Q: The site on this target, a DUF2240 family protein from a Thorarchaeota archaeon, mixes greasy methionine and leucine side chains with charged glutamates and arginine. How can a nanobody cover the nonpolar parts while still giving the charges water or a partner?

A: That can be explored by editing its binding loops, comparing each mutant with the best design so far, the template. All structures and effects here come from a predictive model, and no binding has been measured.

Q: The target sequence is: MNGRDMLLVLAHLFRMKGSQVTIESAIDFLSFNCRYGLPSEVRKLLSTALNNEMISREGNTIKAEFLFDKQHLPLNLSAALGDKVSFKGDVQPLR

The starting nanobody is: QVQLVESGGGLVQAGGSLRLSCAASGSISSEIRMGWYRQAPGKQRELVAAITLSGRTKYADSVKGRFTISRDNAKNTVYLQMNSLKPGDTAVYYCNLAQVSYDFRGDYWGQGTQVTVSS

Here is the predicted structure of the unmutated complex.
Amino acid sequence: MNGRDMLLVLAHLFRMKGSQVTIESAIDFLSFNCRYGLPSEVRKLLSTALNNEMISREGNTIKAEFLFDKQHLPLNLSAALGDKVSFKGDVQPLR
Amino acid sequence: QVQLVESGGGLVQAGGSLRLSCAASGSISSEIRMGWYRQAPGKQRELVAAITLSGRTKYADSVKGRFTISRDNAKNTVYLQMNSLKPGDTAVYYCNLAQVSYDFRGDYWGQGTQVTVSS
């Protein structure tokens, strides 16, 4: 998964759930409602986003650190993602 | 495609103040944060202060209470107010912009502005 696709996935999340969301709600939305990827891969997405400062964390909540309302989301983001949310190598899932 | 224009450096006596400015332009729609780094001769570049679009800030321990970062989002400009300057603050100060890239994060740098604090 590349950084541009990760930005679009996160922009969809925050547009639908608000600028601050619980980690559990983010996983439910991205994995189960949107079916972007398995919960373990979504946790890796969140960890990668946190490590790159695209989001911040306070306890069990995450907050967007970019202009999620200003991103141009494709009409069918699932089709535009080429592959589901997936990470290679030793990316640690956000717990 | 990102331009960072810095201003405000110079020579100042210890205890004095300076205000740095950095204006960002170009393709910056996926900005994560802006900030200031500094590099003294023979040392590695270090973070001084950073600020997100929402106004969340971070400071190096050595400048807490003396330096304040702020931003004007309408102008895409960040400011570093530097008070109670010490000779140890002497360095080239670089404006930084981080934004999302294909490789997750890309960093952009200004040309640097010299700050010299004399005793």

Numbering runs sequentially along each chain, with no antibody scheme. How do the two meet?

A: In the binder's CDR3, V100 and F104 lie against the target's helices and nearby M54, while Y102 makes a backbone hydrogen bond with target G3. Binder R33 and R105 form salt bridges with target E53. CDR2 meets the target loop carrying E65 and L67, and the backbone of S29 in CDR1 bonds to target Q71.

Q: Edits are always to the binder. What do I32V in CDR1 and T52W in CDR2 do?

A: The predicted effect is negative. The shorter V32 rests on target M54 instead of E53. W52 lies against target E65 but lacks threonine's hydrogen bond to it, so a carboxylate trades a polar partner for a bulky ring. Either edit could be responsible.

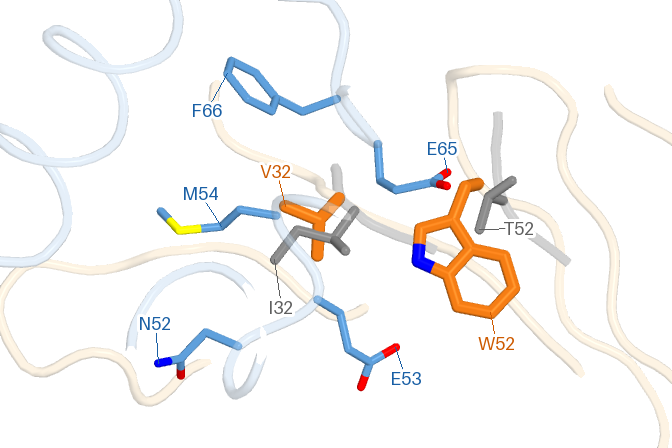
I32V and T52W near target E53, M54 and E65, with old side chains gray, new ones orange and target residues blue. Here and below, any dashes link polar atoms that lie close in one sampled model; the text counts only contacts that most of the models share.

Q: What about S30R, L53V and R105Y?

A: Together they are predicted to impair binding. R30 reaches target L7 but brings its positive charge close to target R4. Y105 gives up the salt bridge to target E53 and finds no stable contact, and binder R33 stops packing against that glutamate. V53 adds target F66 to its L67 contact. The charge changes are plausible culprits, though none is isolated.

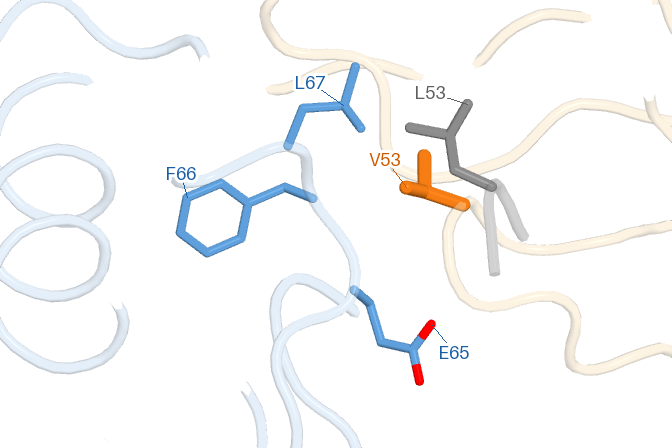
L53V beside target E65, F66 and L67.

Q: And S101G, in CDR3?

A: The predicted effect is neutral, and the starting design remains the template. Serine and glycine both only graze target G3 and R4. Over in CDR2, S54 gains contact with target K63 and R56 with target S56, to no net benefit.

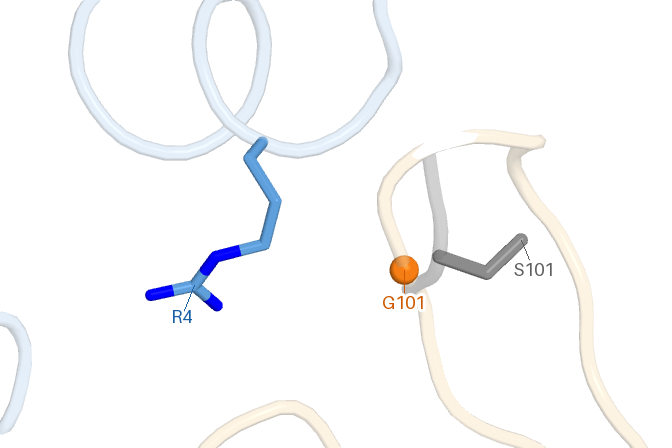
S101G beside target R4.

Q: How does L53V fare with V100I?

A: This is a predicted gain, and the mutant becomes the template. V53 lies along target E65, F66 and L67, where leucine packed only against L67. I100 keeps valine's partners, target G3, L7 and M54, with an extra carbon that may fill this nonpolar patch better. Binder S54 also gains a backbone hydrogen bond to E65, and F104 reaches M54. The credit belongs to the pair.

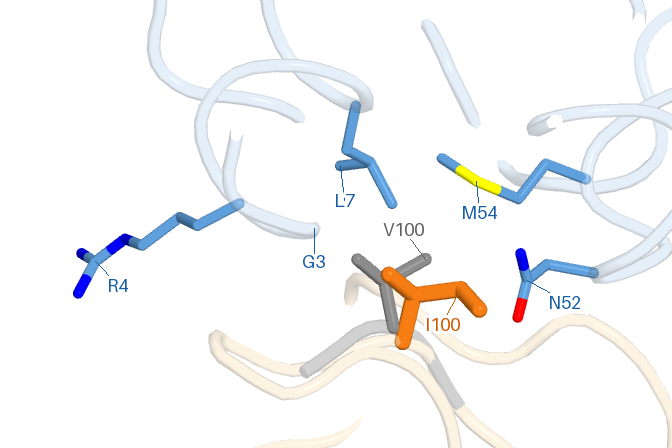
V100I among target G3, R4, L7, N52 and M54.

Q: What happens with V53H?

A: The modelled interaction gets weaker. Histidine keeps only target L67 of valine's contacts, and binder F104 loses M54. A flat, polar ring probably fits this loop less well than a compact aliphatic group.

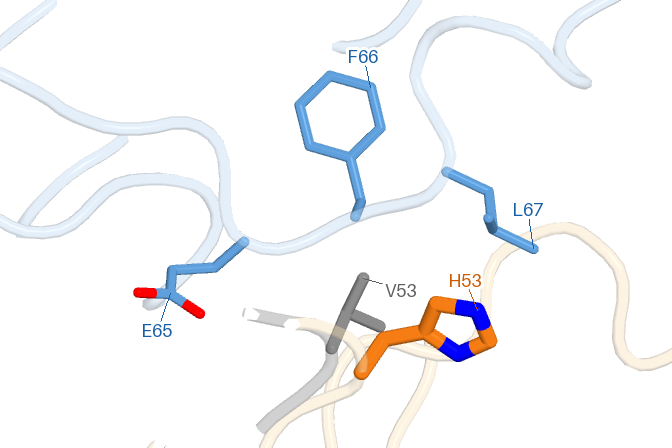
V53H beside target E65, F66 and L67.

Q: What of S29Q, V53M and F104S, one in each CDR?

A: The result is a large predicted loss. The complex cannot be placed reliably, so the new contacts are unknown. In the template, F104 spans target N2, G3, M6, T48, N52 and M54, far more surface than serine could cover. That is a likely cause, but the edits at 29 and 53 also alter contacting residues.

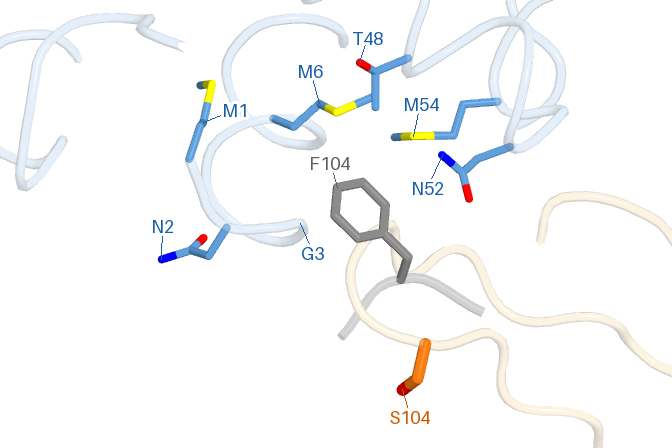
F104S with target M1, N2, G3, M6, T48, N52 and M54.

Q: Does T52N in CDR2 change anything?

A: Predicted binding is essentially unchanged, and the template stays. Asparagine still sits against target E65 without threonine's hydrogen bond, which suggests that this bond is dispensable.

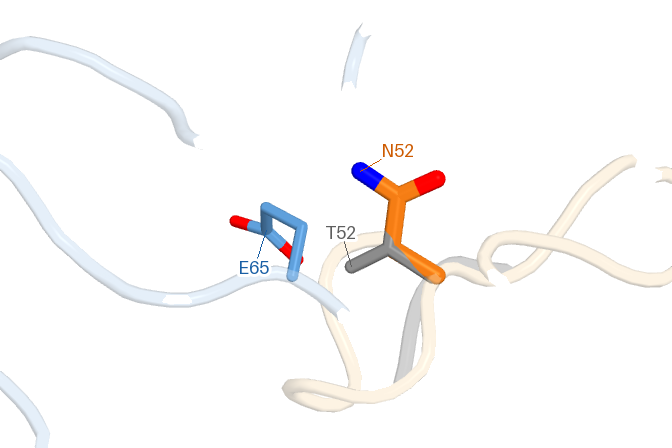
T52N beside target E65.

Q: How about E31D, I32M and V53I?

A: The predicted effect is strongly negative. D31 skims the target's E65 to L67 loop as glutamate did, and I53 keeps valine's partners. M32 moves from target E53 to M54, as V32 did in an earlier losing mutant. That parallel is suggestive, but the contacts do not explain so large a drop.

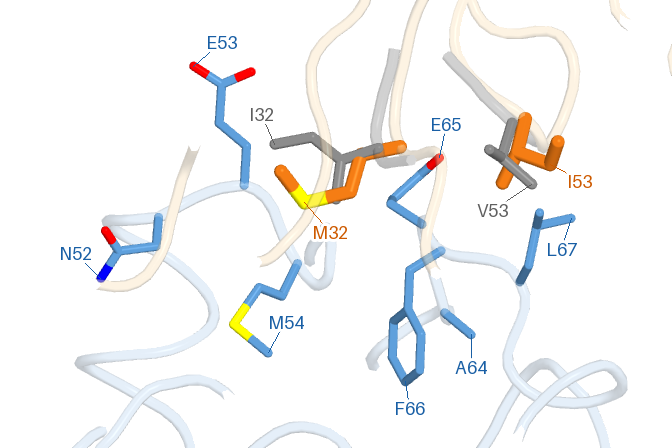
I32M and V53I near target N52 to M54 and A64 to L67.

Q: What does S101G do on the present template?

A: Here it is predicted to improve binding, and it is carried forward. Serine only brushed target G3 and R4, whereas G101 makes a backbone-to-backbone hydrogen bond with R4. Glycine's flexibility may let the loop settle against the helix. The same edit was neutral before V53 and I100 were present, so its value depends on context.

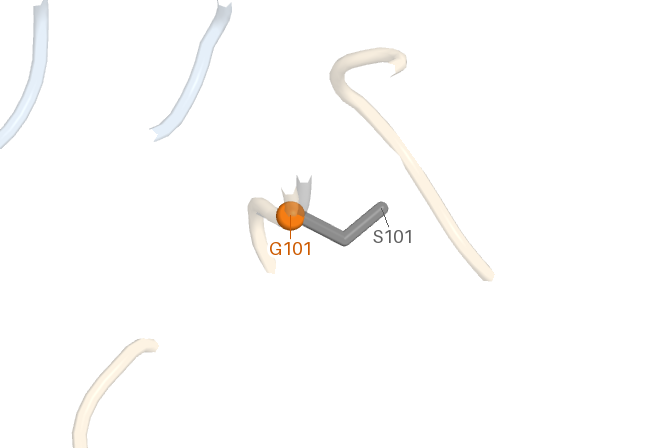
S101G, with no target residue close enough to be drawn.

Q: What follows from E31D, T52Y and F104G?

A: The modelled interaction gets much weaker. Y52 hydrogen-bonds to target E53 and lies against E65, D31 stays marginal, and binder I28 and R105 pick up target L67 and N52. However, G104 retains only a glancing contact with target G3, and G101 loses its bond to R4. The new contacts probably cannot make up for the missing phenyl ring.

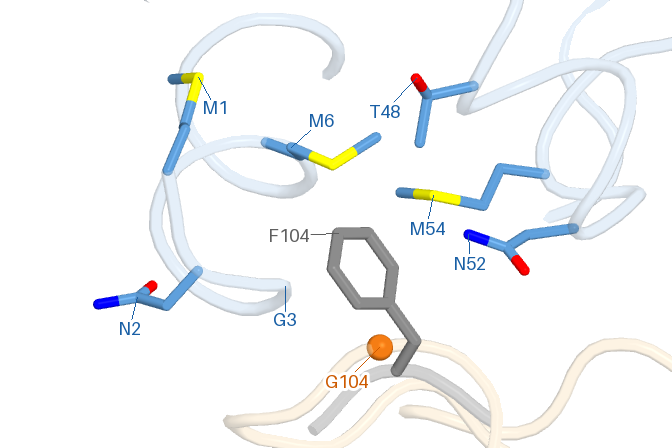
F104G with target M1, N2, G3, M6, T48, N52 and M54.

Q: And I100M alone, in CDR3?

A: It brings a large predicted loss. Methionine keeps target G3 and M54 but exchanges L7 for the polar N52, and binder F104 loses M54. Since both residues are nonpolar, shape seems to matter: isoleucine, like valine, branches next to the backbone and reaches L7, while the longer, flexible chain lies elsewhere.

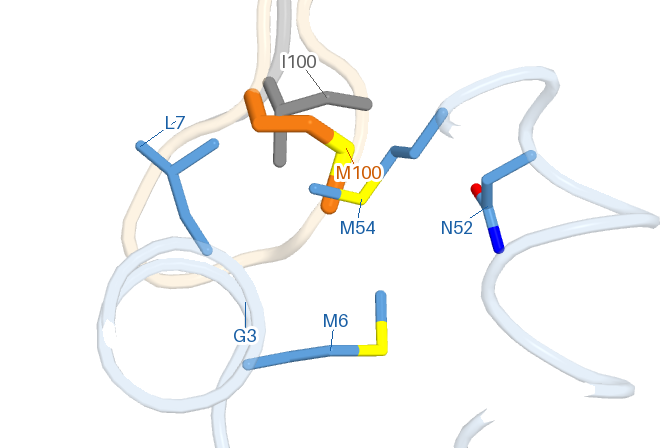
I100M among target G3, M6, L7, N52 and M54.

Q: What about R33K, S54L and G101Q?

A: There is no appreciable predicted change, so the template is kept. K33 preserves the salt bridge to target E53. L54 replaces serine's hydrogen bonds to target E65 with packing, and Q101 lacks the backbone bond to R4. Binder T52 also loses its bond to E65, and F104 its contact with M54. The contacts do not show why these losses cost so little.

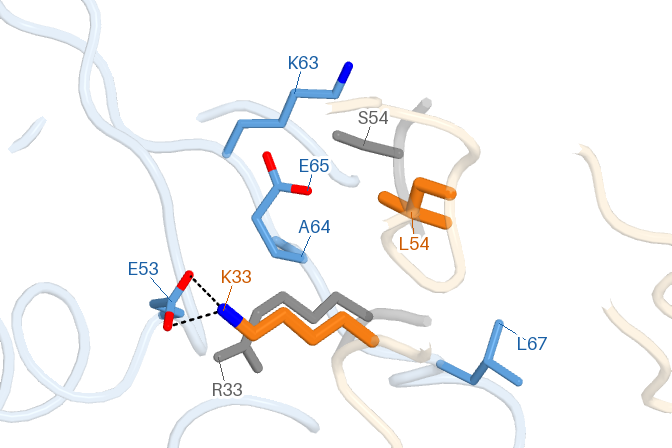
S54L and R33K near target E53, K63, A64, E65 and L67.

Q: How do S30L and G101S turn out?

A: They are predicted to impair binding severely. L30 settles on target L7, which serine hardly reached, but S101 loses the backbone bond to R4 and binder I100 loses target G3. CDR3 may be shifted off the helix. Serine at 101 was workable in earlier templates, so the reversal alone may not account for this.

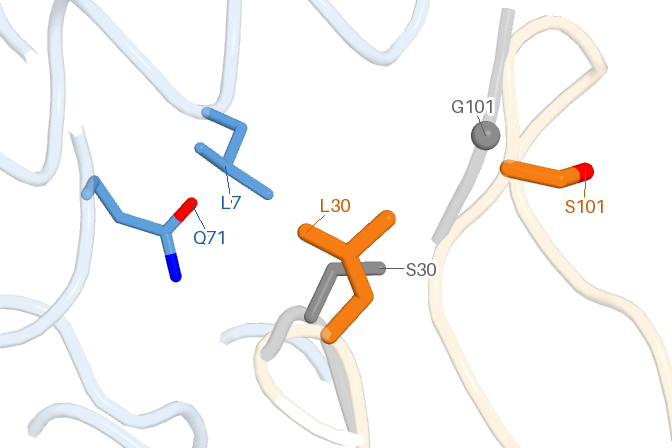
S30L and G101S with target L7 and Q71.

Q: What does F104T do by itself?

A: The predicted effect is sharply negative, and no dependable pose emerges. This time the edit is isolated. Small, polar threonine presumably cannot replace a ring stretching from target G3 and M6 across to T48 and M54, which points to F104 as an anchor.

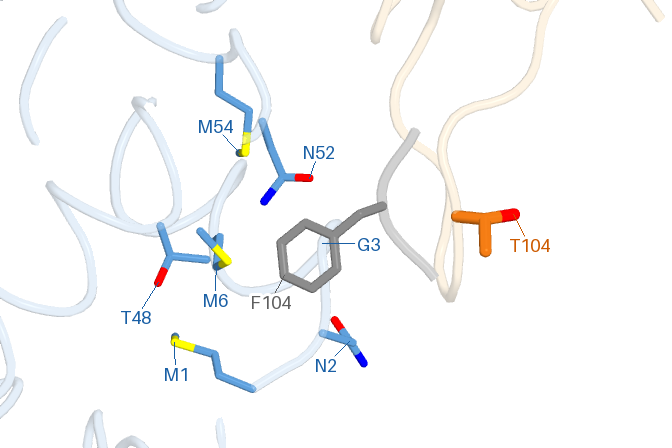
F104T with target M1, N2, G3, M6, T48, N52 and M54.

Q: And I100L with G101A?

A: A large predicted loss follows, with the binder's placement too uncertain to read contacts. Leucine moves the branch one carbon outward from where isoleucine fitted target G3, L7 and M54. Alanine restricts the backbone that bonded to R4. Either could disturb the loop.

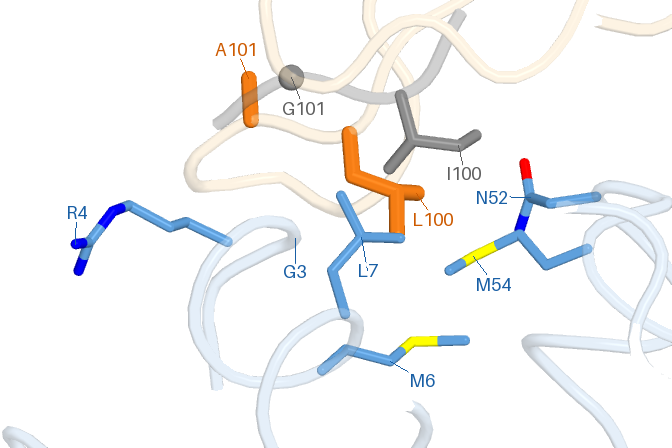
I100L and G101A near target G3, R4, M6, L7, N52 and M54.

Q: What comes of R33E, V53F and Y102F?

A: The modelled interaction becomes far weaker, without a trustworthy pose. E33 puts a negative charge where arginine paired with target E53, so repulsion is a reasonable suspect. F53 adds bulk where valine fitted the target loop. F102 removes a hydroxyl, although tyrosine's bond to target G3 used its backbone. Their separate effects are unknown.

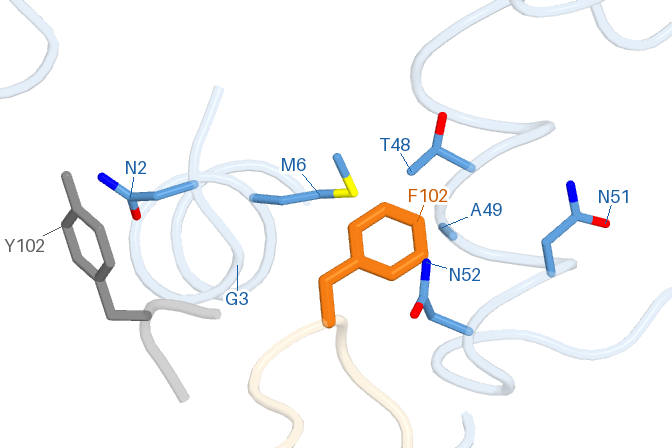
Y102F overlaid on the template's pose, near target N2, G3, M6, T48, A49, N51 and N52.

Q: How do E31S, T52Q and R105K fare?

A: The predicted effect is positive, and all three enter the template. K105 keeps the salt bridge to target E53 and adds packing on N52. Q52 rests on target E65 without threonine's hydrogen bond. S31 stays at the margin of that loop, but dropping a negative charge near E65 may ease repulsion. No edit can be singled out, and the gain comes even though G101 loses its bond to R4.

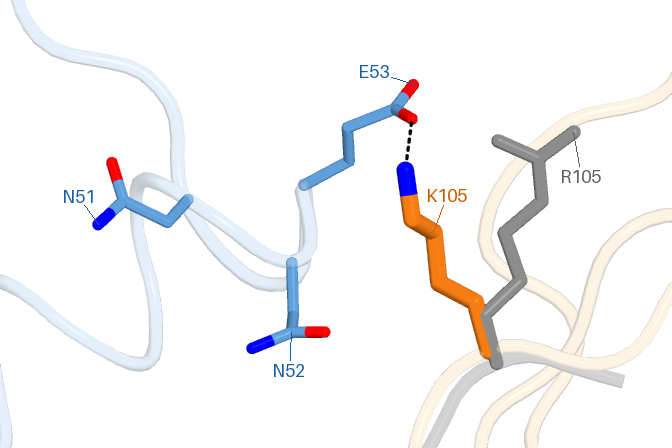
R105K beside target N51, N52 and E53.

Q: What about V53M, G101S and F104Y?

A: These give a large predicted loss. Y104 keeps phenylalanine's contacts and adds a hydrogen bond to the backbone of target M1, while S101, like glycine, only skims G3 and R4. M53 lets go of target E65, and binder S54 loses its backbone bond there, although R56 gains a salt bridge to it. A poorer CDR2 fit or the cost of burying a hydroxyl could contribute, but the contacts do not settle it.

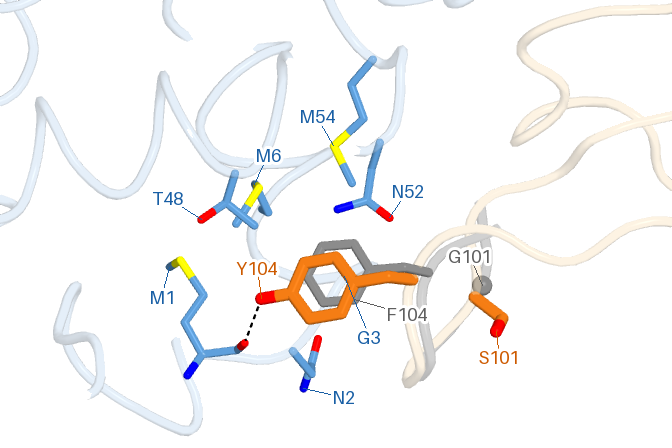
F104Y and G101S with target M1, N2, G3, M6, T48, N52 and M54.

Q: Which design is best overall?

A: The one carrying E31S, T52Q, L53V, V100I, S101G and R105K. It has a confidently modelled interface and is predicted to bind much better than the start.

Its sequence is: QVQLVESGGGLVQAGGSLRLSCAASGSISSSIRMGWYRQAPGKQRELVAAIQVSGRTKYADSVKGRFTISRDNAKNTVYLQMNSLKPGDTAVYYCNLAQIGYDFKGDYWGQGTQVTVSS

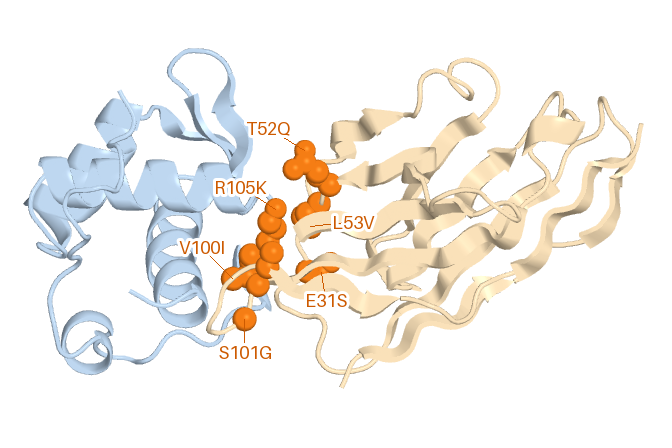
The final complex, with the target pale blue, the binder pale orange and side chains that differ from the start as orange spheres.

Q: So what does this target want from a binder?

A: The predictions favor a closely fitted, nonpolar CDR3. Phenylalanine at 104 covers the surface around target G3, M6, T48 and M54, and isoleucine at 100 spans G3, L7 and M54. Between them, Y102 bonds to G3 through its backbone, and glycine at 101 helps in some contexts.

They also favor positive side chains at binder 33 and 105 facing target E53, with I32 packed alongside. In CDR2, compact valine at 53 suits the E65 to L67 loop, with polar Q52 and S54 beside E65, though individual hydrogen bonds there seem replaceable.

The clearest things to avoid are a small residue at 104, methionine at 100 and histidine at 53. Evidence from combined edits also argues against removing or reversing the charges facing E53, or placing a positive charge near target R4.